# Designing a minibinder for StfF

The target is the putative minor fimbrial subunit StfF from Serratia.

Target sequence: MTFRGTLIEPPACSINNGEDIDVDFGERVGIKKVNGVNYLQPVSYRITCEPSASKWNMTLAVIGTQAAYDKAAVRTDVTDLGIRLIQNGKPFELNLPIPVNPASPPKLEAVPVQRPGATLEEGKFVATATLQAVYQ

Starting binder sequence: QFDPLPSAQLYFDAASLFAENGKGDAESVRRFREWRREARAYLRARFPGLSPEEELALLAAFRRYLQ

This is the structural model for those sequences.
């Protein structure tokens, strides 16, 4: 008996062609000015798909280590400093997928935040997270 | 639900600006970004099994060593 069937697979897509997305908060991030508003930066990315991807249900998520004081913030290597993610002007909660249309992906932004009452230390900071899309 | 599509890694930083040391100018920022791009490429080629967290830790360690 020969089984003959076709698995229906969605069109191939990639985020930013698999390339890193570097978000730089500029030359003058003042620790006293970190308040979830100052130093807002765009997160420039593309979703590149084969035709007809928009006919499928897709989700987008930021996967990473969440700051304890902000569900949308990626934890940095600086205690009490996080990077909040924003999608279309709304918080982009980490590890929580949102529905997206790959032909019209959400506008993403990032902004530094700190734990309320923190005393930030001067110095370098870095953080990383993964921008992940999944067909449903 | 399908497997995740090829993803992109996000990196956030302003290390040159927190490092007071008079290195907040555009040239210093540009050199830092070039170093980071090259260091990531090196680490990924040399140690292809690194998690993003391991890569970040190694990059941070390299940067401290070179200061």
């Amino acid at each position: 008996m020969t089984f003959r069937g076709t698995l229906i697979e969605p069109p191939a897509c990639s985020i930013n062609n698999g390339e890193d997305i570097d978000v730089d908060f500029g030359e003058r991030v003042g620790i006293k000015k970190v308040n979830g508003v100052n130093y807002l930066q765009p997160v420039s990315y593309r979703i590149t798909c084969e035709p007809s991807a928009s006919k499928w249900n897709m989700t987008l998520a930021v996967i990473g280590t969440q700051a304890a004081y902000d569900k949308a913030a990626v934890r940095t290597d600086v205690t009490d400093l996080g990077i909040r993610l924003i999608q279309n002007g709304k918080p982009f909660e980490l590890n929580l997928p949102i529905p997206v249309n790959p032909a019209s992906p959400p506008k993403l932004e990032a902004v530094p935040v700190q734990r309320p009452g923190a005393t930030l230390e001067e110095g370098k900071f870095v953080a990383t997270a993964t921008l992940q899309a999944v067909y449903q | 639900q399908f497997d995740p599509l090829p993803s992109a890694q996000l990196y956030f930083d302003a290390a040159s600006l927190f490092a007071e040391n008079g290195k907040g100018d555009a040239e210093s920022v540009r050199r830092f970004r070039e170093w980071r791009r090259e260091a990531r490429a090196y680490l990924r080629a040399r140690f292809p099994g690194l998690s993003p967290e391991e890569e970040l830790a190694l990059l941070a360690a390299f940067r401290r060593y070179l200061q």

Nothing here is measured in an assay: every structure and every effect on binding is a model's prediction.

## F2R/F18L

What would you expect if F2R/F18L were applied to the starting binder?

Expect weaker binding, so the starting design stays. The binder's Phe2, in the N-terminal loop, nestles against target Pro10, Trp56, Tyr135 and Gln136, while loop residue Phe18 only grazes the target. Charged arginine may suit that largely aromatic patch poorly, but the variant has no reliable pose, and neither mutation is tested alone.

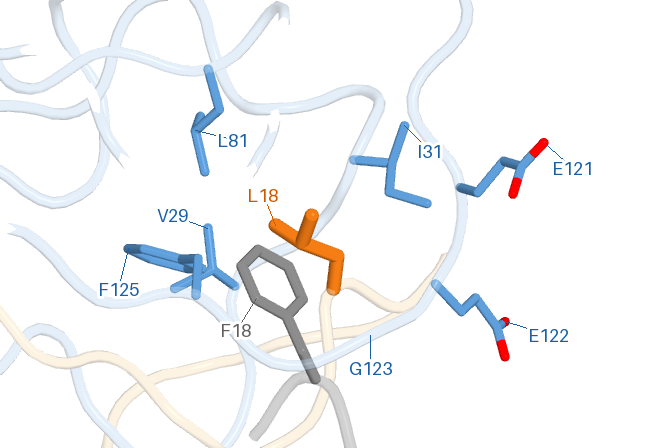
F18L near target Val29, Ile31 and Glu122, with the old side chain gray, the new one orange and target residues blue. Throughout, dashed lines are the polar contacts of just the one model drawn; the description keeps to bonds found in a majority of the models.

## P6L/S7Y

How does P6L/S7Y stack up against the starting design?

Far behind it in predicted binding. In the binder's N-terminal loop, Pro6 touches target Ser14 and shares a backbone hydrogen bond with Ile15, while Ser7 makes only glancing contact. The variant cannot be placed with confidence. Losing proline's rigidity or adding tyrosine's bulk may disturb this stretch.

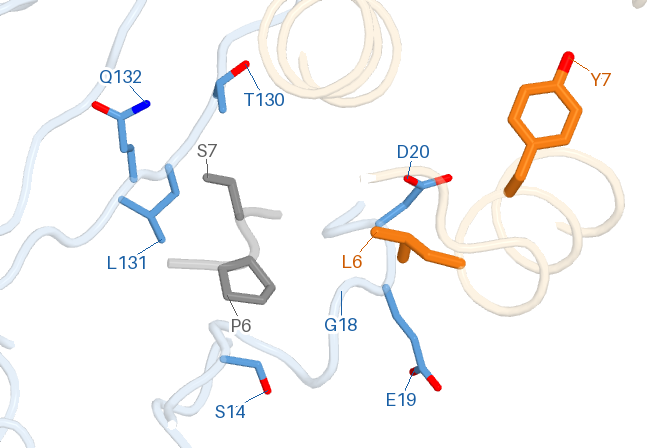
P6L/S7Y laid onto the earlier design's pose, near target Ser14, Gly18 and Thr130.

## L56D

Does binding survive L56D intact?

No, it is predicted to weaken. Leu56, on the binder's second helix, rests against target Val126, Ala127 and Thr128. Aspartate yields no dependable pose, perhaps because a short, charged side chain is costly to bury against this uncharged strand.

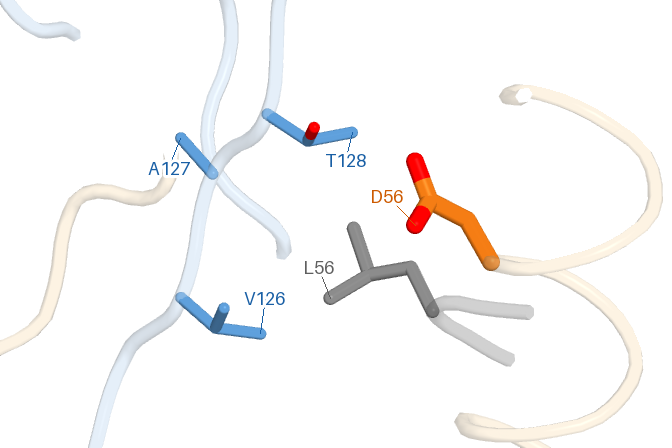
L56D beside target Val126, Ala127 and Thr128.

## F18A/V29A

What would you expect from F18A/V29A?

Expect stronger binding, which makes this the best design so far. Where the binder's Phe18 only brushed the target, Ala18 touches target Arg28 and forms backbone hydrogen bonds with Val29 and Ile31. On the binder's first helix, Ala29 keeps valine's contact with target Glu27. A smaller residue at 18 may let the loop settle closer, though the gain belongs to the pair.

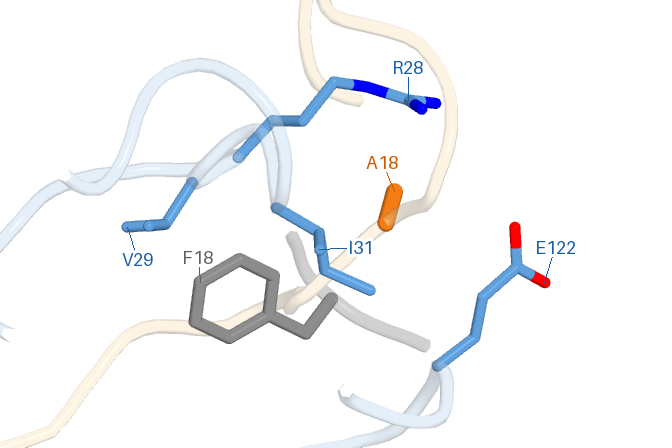
F18A near target Arg28, Val29 and Ile31, with the old binder laid onto the new pose.

## L17P

How does L17P compare with the best design so far?

Roughly level in predicted binding, and it is not kept. The binder's loop residue Leu17 lies among target Val29, Ile31, Val78 and Phe125, with a backbone hydrogen bond to Gly123. Proline merely skims target Glu27, and the pose shifts: binder Phe2 loses contacts, while binder Pro6 gains target Cys13 and Ala133. The contacts do not readily explain why so much change costs so little.

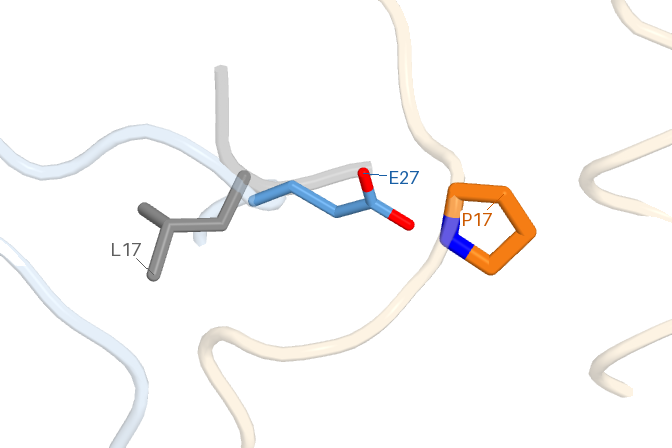
L17P near target Glu27, with the old binder laid onto the new pose.

## A15P

Does binding hold up under A15P?

Yes, and it is predicted to improve, so Pro15 is carried forward. Just past the binder's strand, Ala15 touches target Glu27 and shares a backbone hydrogen bond with Gly26. Proline gives up that bond but lies against both residues, and binder Ala14 gains a backbone hydrogen bond with target Phe125. The ring may hold the loop in a favorable shape, outweighing the backbone bonds that binder Ser16 also loses.

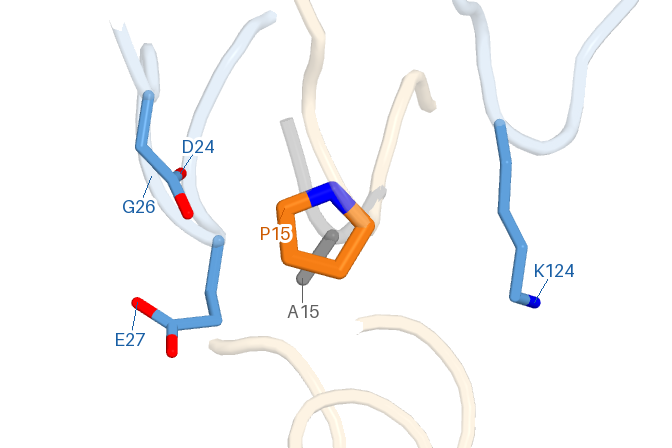
A15P beside target Gly26 and Glu27.

## Y11V

What should you expect if the binder carries Y11V?

Expect much weaker binding. Tyr11, on the binder's strand, leans on target Asp20 and Thr128 while its backbone pairs with Ile21 and Val23. With valine, no trustworthy pose emerges. Valine generally suits strands, so the likelier problem is the loss of tyrosine's reach and broad ring.

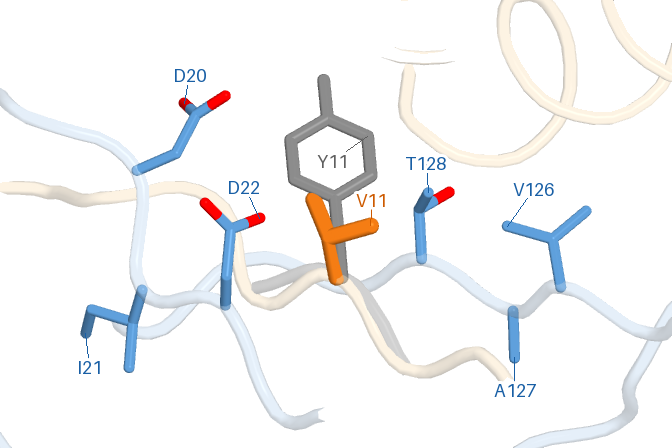
Y11V among target Asp20, Ile21, Asp22 and Thr128.

## F2R/Y11N

Where does F2R/Y11N stand against the best design so far?

Far behind it, by prediction. The binder's Asn11 keeps the backbone pairing and hydrogen-bonds to target Asp20, Asp22 and Thr128. Binder Arg2, however, finds no lasting contact in place of phenylalanine's, and its neighbors Gln1 and Pro4 let go of target Val134. The new polar bonds apparently cannot make up for removing both aromatic rings.

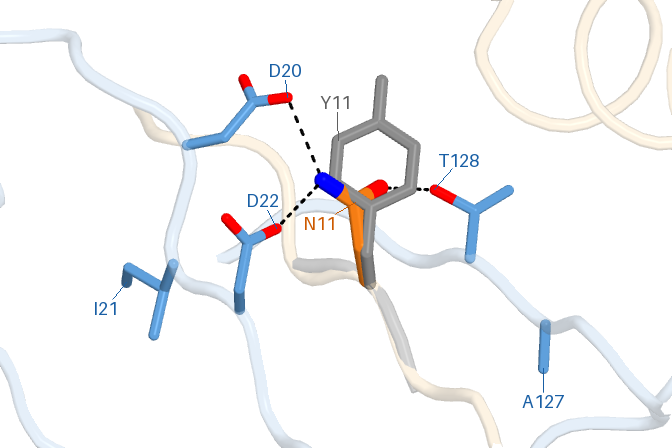
Y11N beside target Asp20, Asp22 and Thr128.

## Y11F/P15A

Does binding come through Y11F/P15A intact?

No, predicted binding weakens sharply. The binder loses the hydroxyl of Tyr11, a residue lying against target Asp20 and Thr128, and the Pro15 ring beside target Gly26 and Glu27. With no reliable pose and two simultaneous changes, this design cannot show whether the hydroxyl matters.

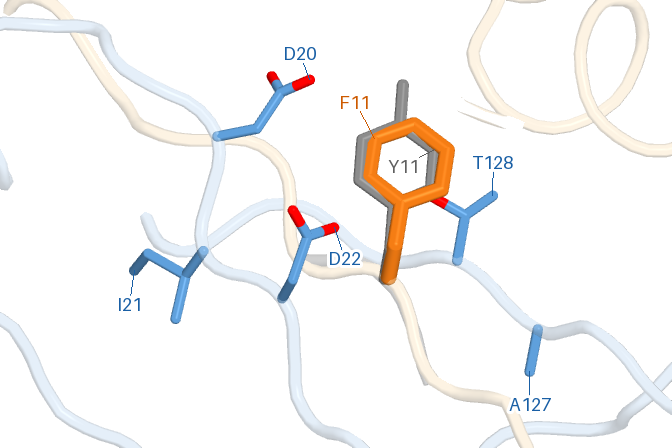
Y11F near target Asp20, Asp22 and Thr128.

## Q9Y/E55R

What would you expect Q9Y/E55R to do?

Expect stronger binding, and both mutations join the best design so far. On the binder's strand, Tyr9 keeps the backbone bond with target Ile21 but drops glutamine's hydrogen bonds to Thr128 and Thr130. On the second helix, Arg55 hydrogen-bonds to target Thr130, where glutamate touched Thr128. Binder Arg44, Phe47 and Pro52 gain contacts with target Gly18, Thr128 and Thr65, respectively, though other contacts lapse. The helices may sit better, but neither mutation can be credited alone.

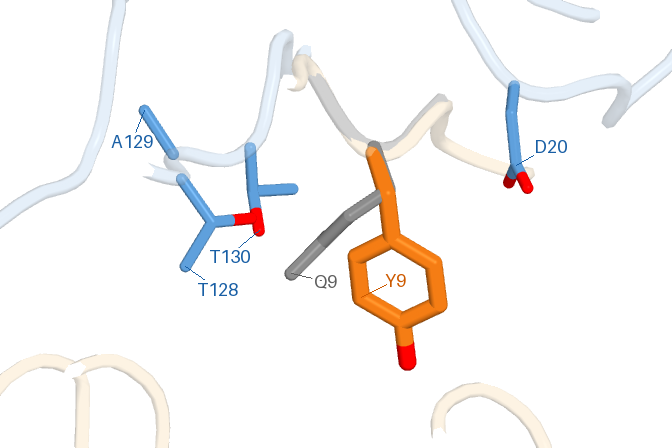
Q9Y near target Asp20, Thr128 and Thr130.

## D13E

How does D13E stack up against the best design so far?

Behind it in modelled binding. The binder's strand residue Asp13 touches target Val126 and sits near the like-charged Asp24. Glutamate retains the backbone bonds with target Val23 and Phe25, but loses Val126 and approaches Asp22. The longer side chain seems to relocate the repulsion while giving up a contact.

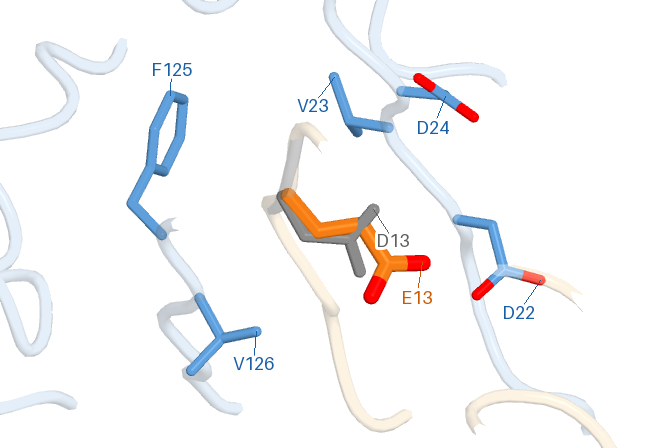
D13E among target Asp22, Asp24 and Val126.

## F32S/R33L

Does binding survive F32S/R33L?

It is predicted to weaken greatly. On the binder's first helix, Phe32 covers target Lys124 and Val126, and Arg33 forms salt bridges with target Asp24 and Glu27. Neither replacement stays in touch with the target. Lost nonpolar contact and lost charge pairing are both plausible causes.

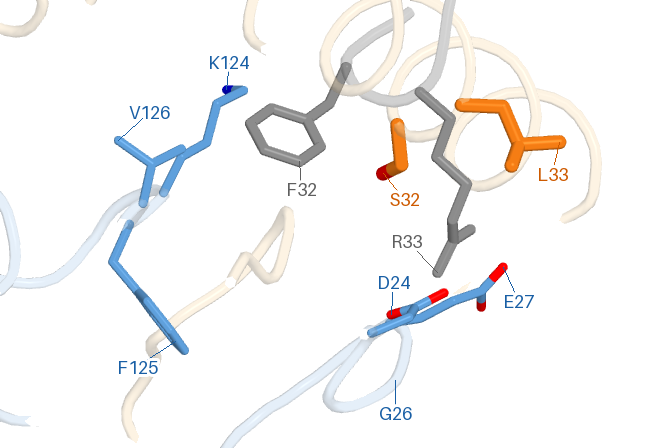
F32S/R33L near target Asp24, Glu27, Lys124 and Val126.

## Y11H/A18F

What would you expect if Y11H/A18F were introduced?

Expect weaker binding. The binder's His11 keeps its backbone pairing and hydrogen-bonds to target Asp20 and Thr128, but lacks tyrosine's snug contact with Thr128. Binder Phe18 retains the backbone bonds with target Val29 and Ile31 and touches Arg28, so those bonds do not require alanine. The contacts offer no clear reason for the decline.

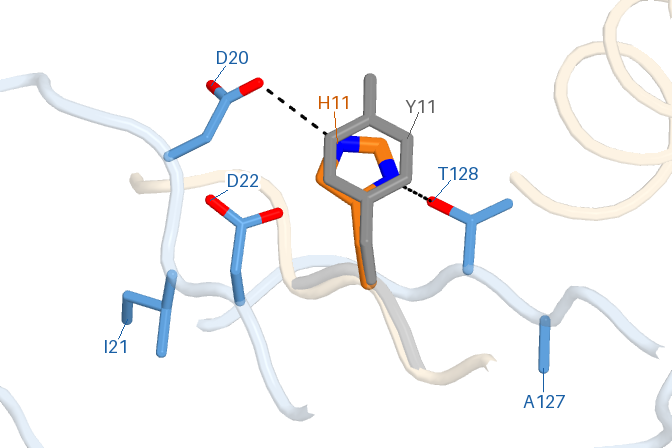
Y11H beside target Asp20 and Thr128.

## S7E

How does S7E fare against the best design so far?

It falls behind in predicted binding. The binder's Ser7 has only marginal contacts, whereas glutamate rests on target Thr130. Next door, binder Pro6 loses target Ser14 and its backbone bond with Ile15, and binder Ala8 loses target Ile21. Fitting the larger, charged residue may pull its neighbors out of place.

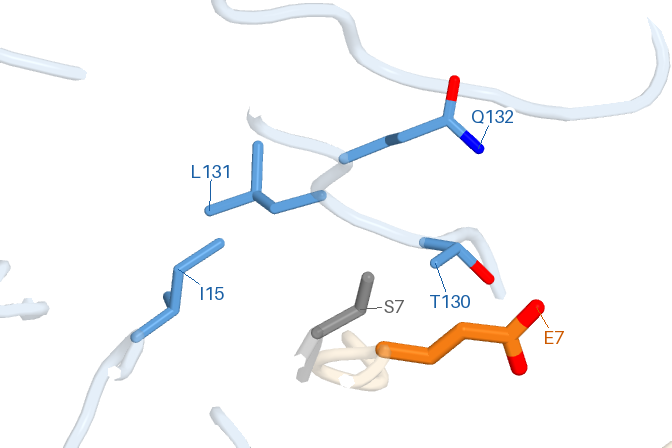
S7E near target Ile15, Thr130 and Gln132.

## E53H/L59M

Is binding preserved with E53H/L59M?

No, it is computed to be much weaker. On the binder's second helix, Glu53 touches target Thr65 and bonds to it through the backbone, while Leu59 lies across target Val126, Ala127 and Thr128. Histidine only grazes target Thr128, and methionine has no persistent contact. The helix probably sits less securely, through either mutation or both.

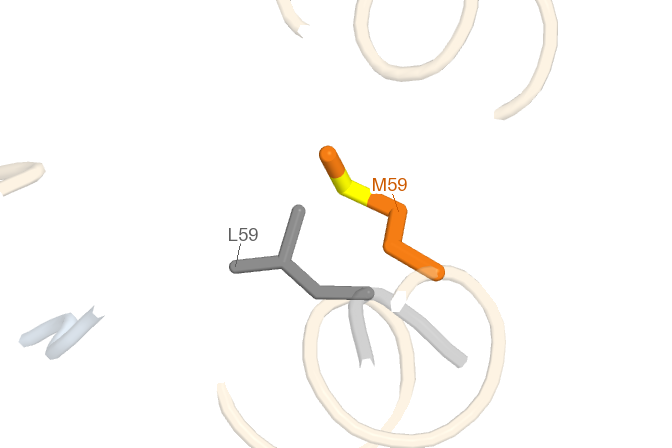
L59M with the old binder laid onto the new pose and no target residue close enough to draw.

## F47I

What should you expect from F47I?

Expect far weaker binding. Phe47, on the binder's first helix, reaches target Thr128, while isoleucine makes no stable contact with the target. Both are hydrophobic, so the ring's length and flat shape probably matter, perhaps also for the binder's own fold.

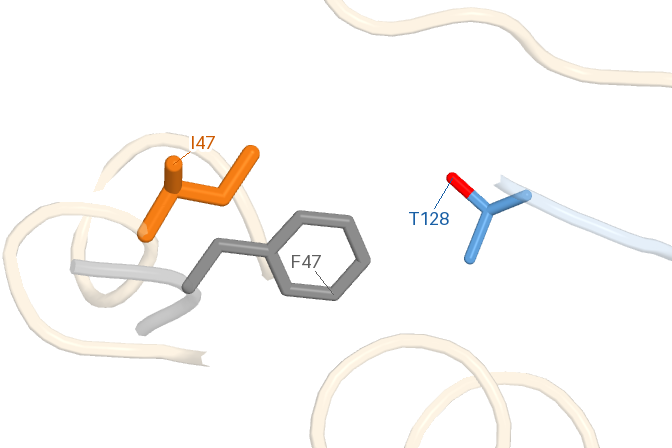
F47I near target Thr128.

## L59E

How does L59E measure up to the best design so far?

It is predicted to trail far behind. The binder's Leu59 spans target Val126, Ala127 and Thr128, but glutamate scarcely reaches Val126. Burying a charge is probably unfavorable here. Uncharged methionine also loses these contacts in E53H/L59M, so leucine's shape may count too.

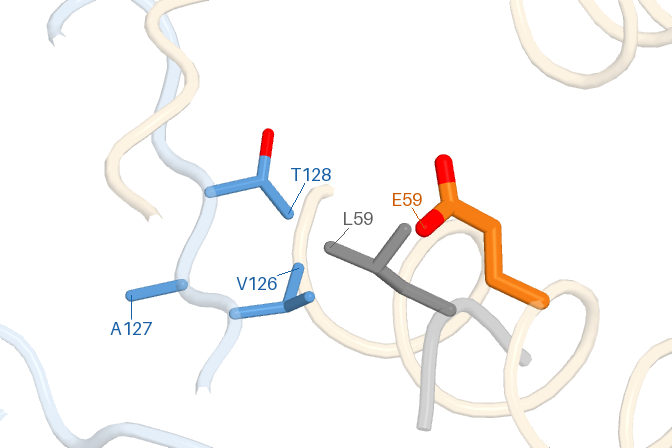
L59E beside target Val126, Ala127 and Thr128.

## L10F/N21R

Does binding withstand L10F/N21R?

No, modelled binding drops steeply. On the binder's strand, Phe10 keeps leucine's contacts with target Ile21, Ala129 and Leu131 and adds Val43, Val62 and Thr130, but binder Pro6 loses target Ser14 and Ile15. In the binder's loop, Arg21 puts a positive charge near target Lys33, which asparagine only brushed. Crowding by the ring, charge repulsion or both could be responsible.

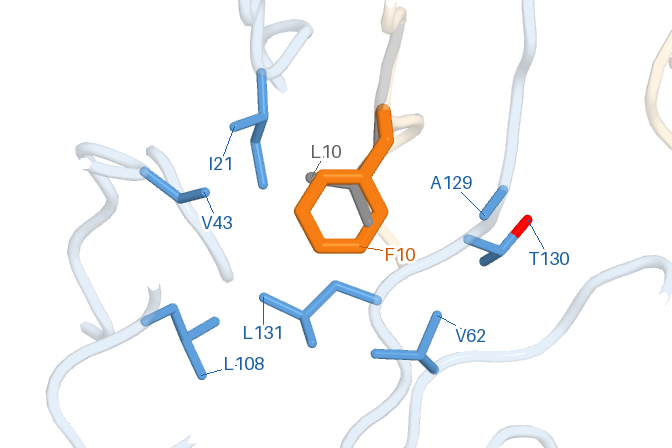
L10F among target Ile21, Val43, Val62 and Leu131.

## P15A

What would you expect from P15A alone?

Expect much weaker binding, so proline stays. The binder's Ala15 regains its backbone bond with target Gly26, and binder Ser16 regains those with target Glu27 and Val29. However, Ser16 loses its side-chain hold on Glu27, and binder Ser28 loses its hydrogen bond to target Lys124. Proline's fit and rigidity again seem worth more than the backbone bonds. This reversal could by itself account for the Y11F/P15A result.

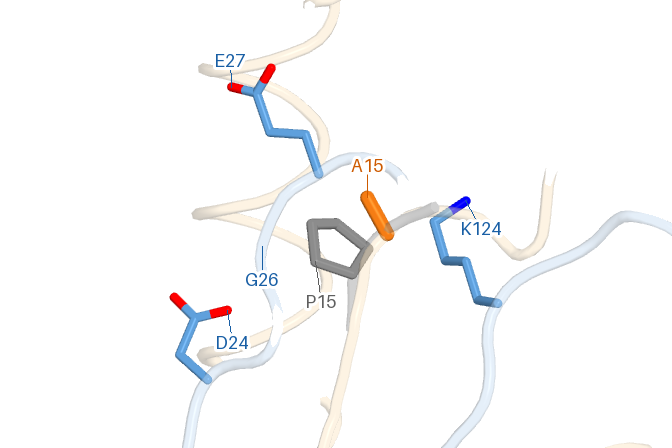
P15A near target Gly26, Glu27 and Lys124.

## Q9Y/A15P/F18A/V29A/E55R

Which design comes out best overall?

The one combining F18A/V29A, A15P and Q9Y/E55R. It is predicted to bind far better than the starting design, with a confidently modelled interface.

Final binder sequence: QFDPLPSAYLYFDAPSLAAENGKGDAESARRFREWRREARAYLRARFPGLSPEERLALLAAFRRYLQ

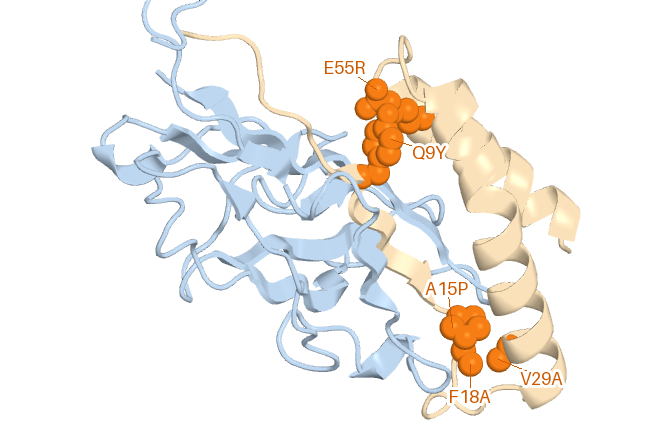
The whole final complex, with the target pale blue, the binder pale orange and the side chains that differ from the start as orange spheres.

What does StfF want from a binder?

The predictions favor a binder strand, residues 8 to 14, whose backbone pairs with target Ile21 to Phe25 on one side and Phe125 to Leu131 on the other. Binder Leu10 and the untested Phe12 supply hydrophobic contacts. Tyrosine fares best of the residues tried at 11, and aspartate beats glutamate at 13.

Flanking that strand, the favored binder has aromatic Phe2, Pro6 and small Ser7 on one end and rigid Pro15 on the other. Proline at 15 is the only gain isolated by a single mutation. Alanines at 18 and 29 are favored as a pair, as are Tyr9 and Arg55, while position 17 tolerates proline with a shifted pose.

On the binder's helices, the predictions favor aromatic Phe47, leucines at 56 and 59, and Phe32 together with Arg33. Binder arginines 33, 36, 40 and 44 complement the target's acidic stretch from Asp20 to Glu27.

The predictions disfavor acidic residues at binder positions 7, 56 and 59, and short branched side chains in place of the rings at 11 and 47. Extra hydrogen bonds or contacts at a mutated position do not ensure better predicted binding, especially when neighboring residues lose their hold.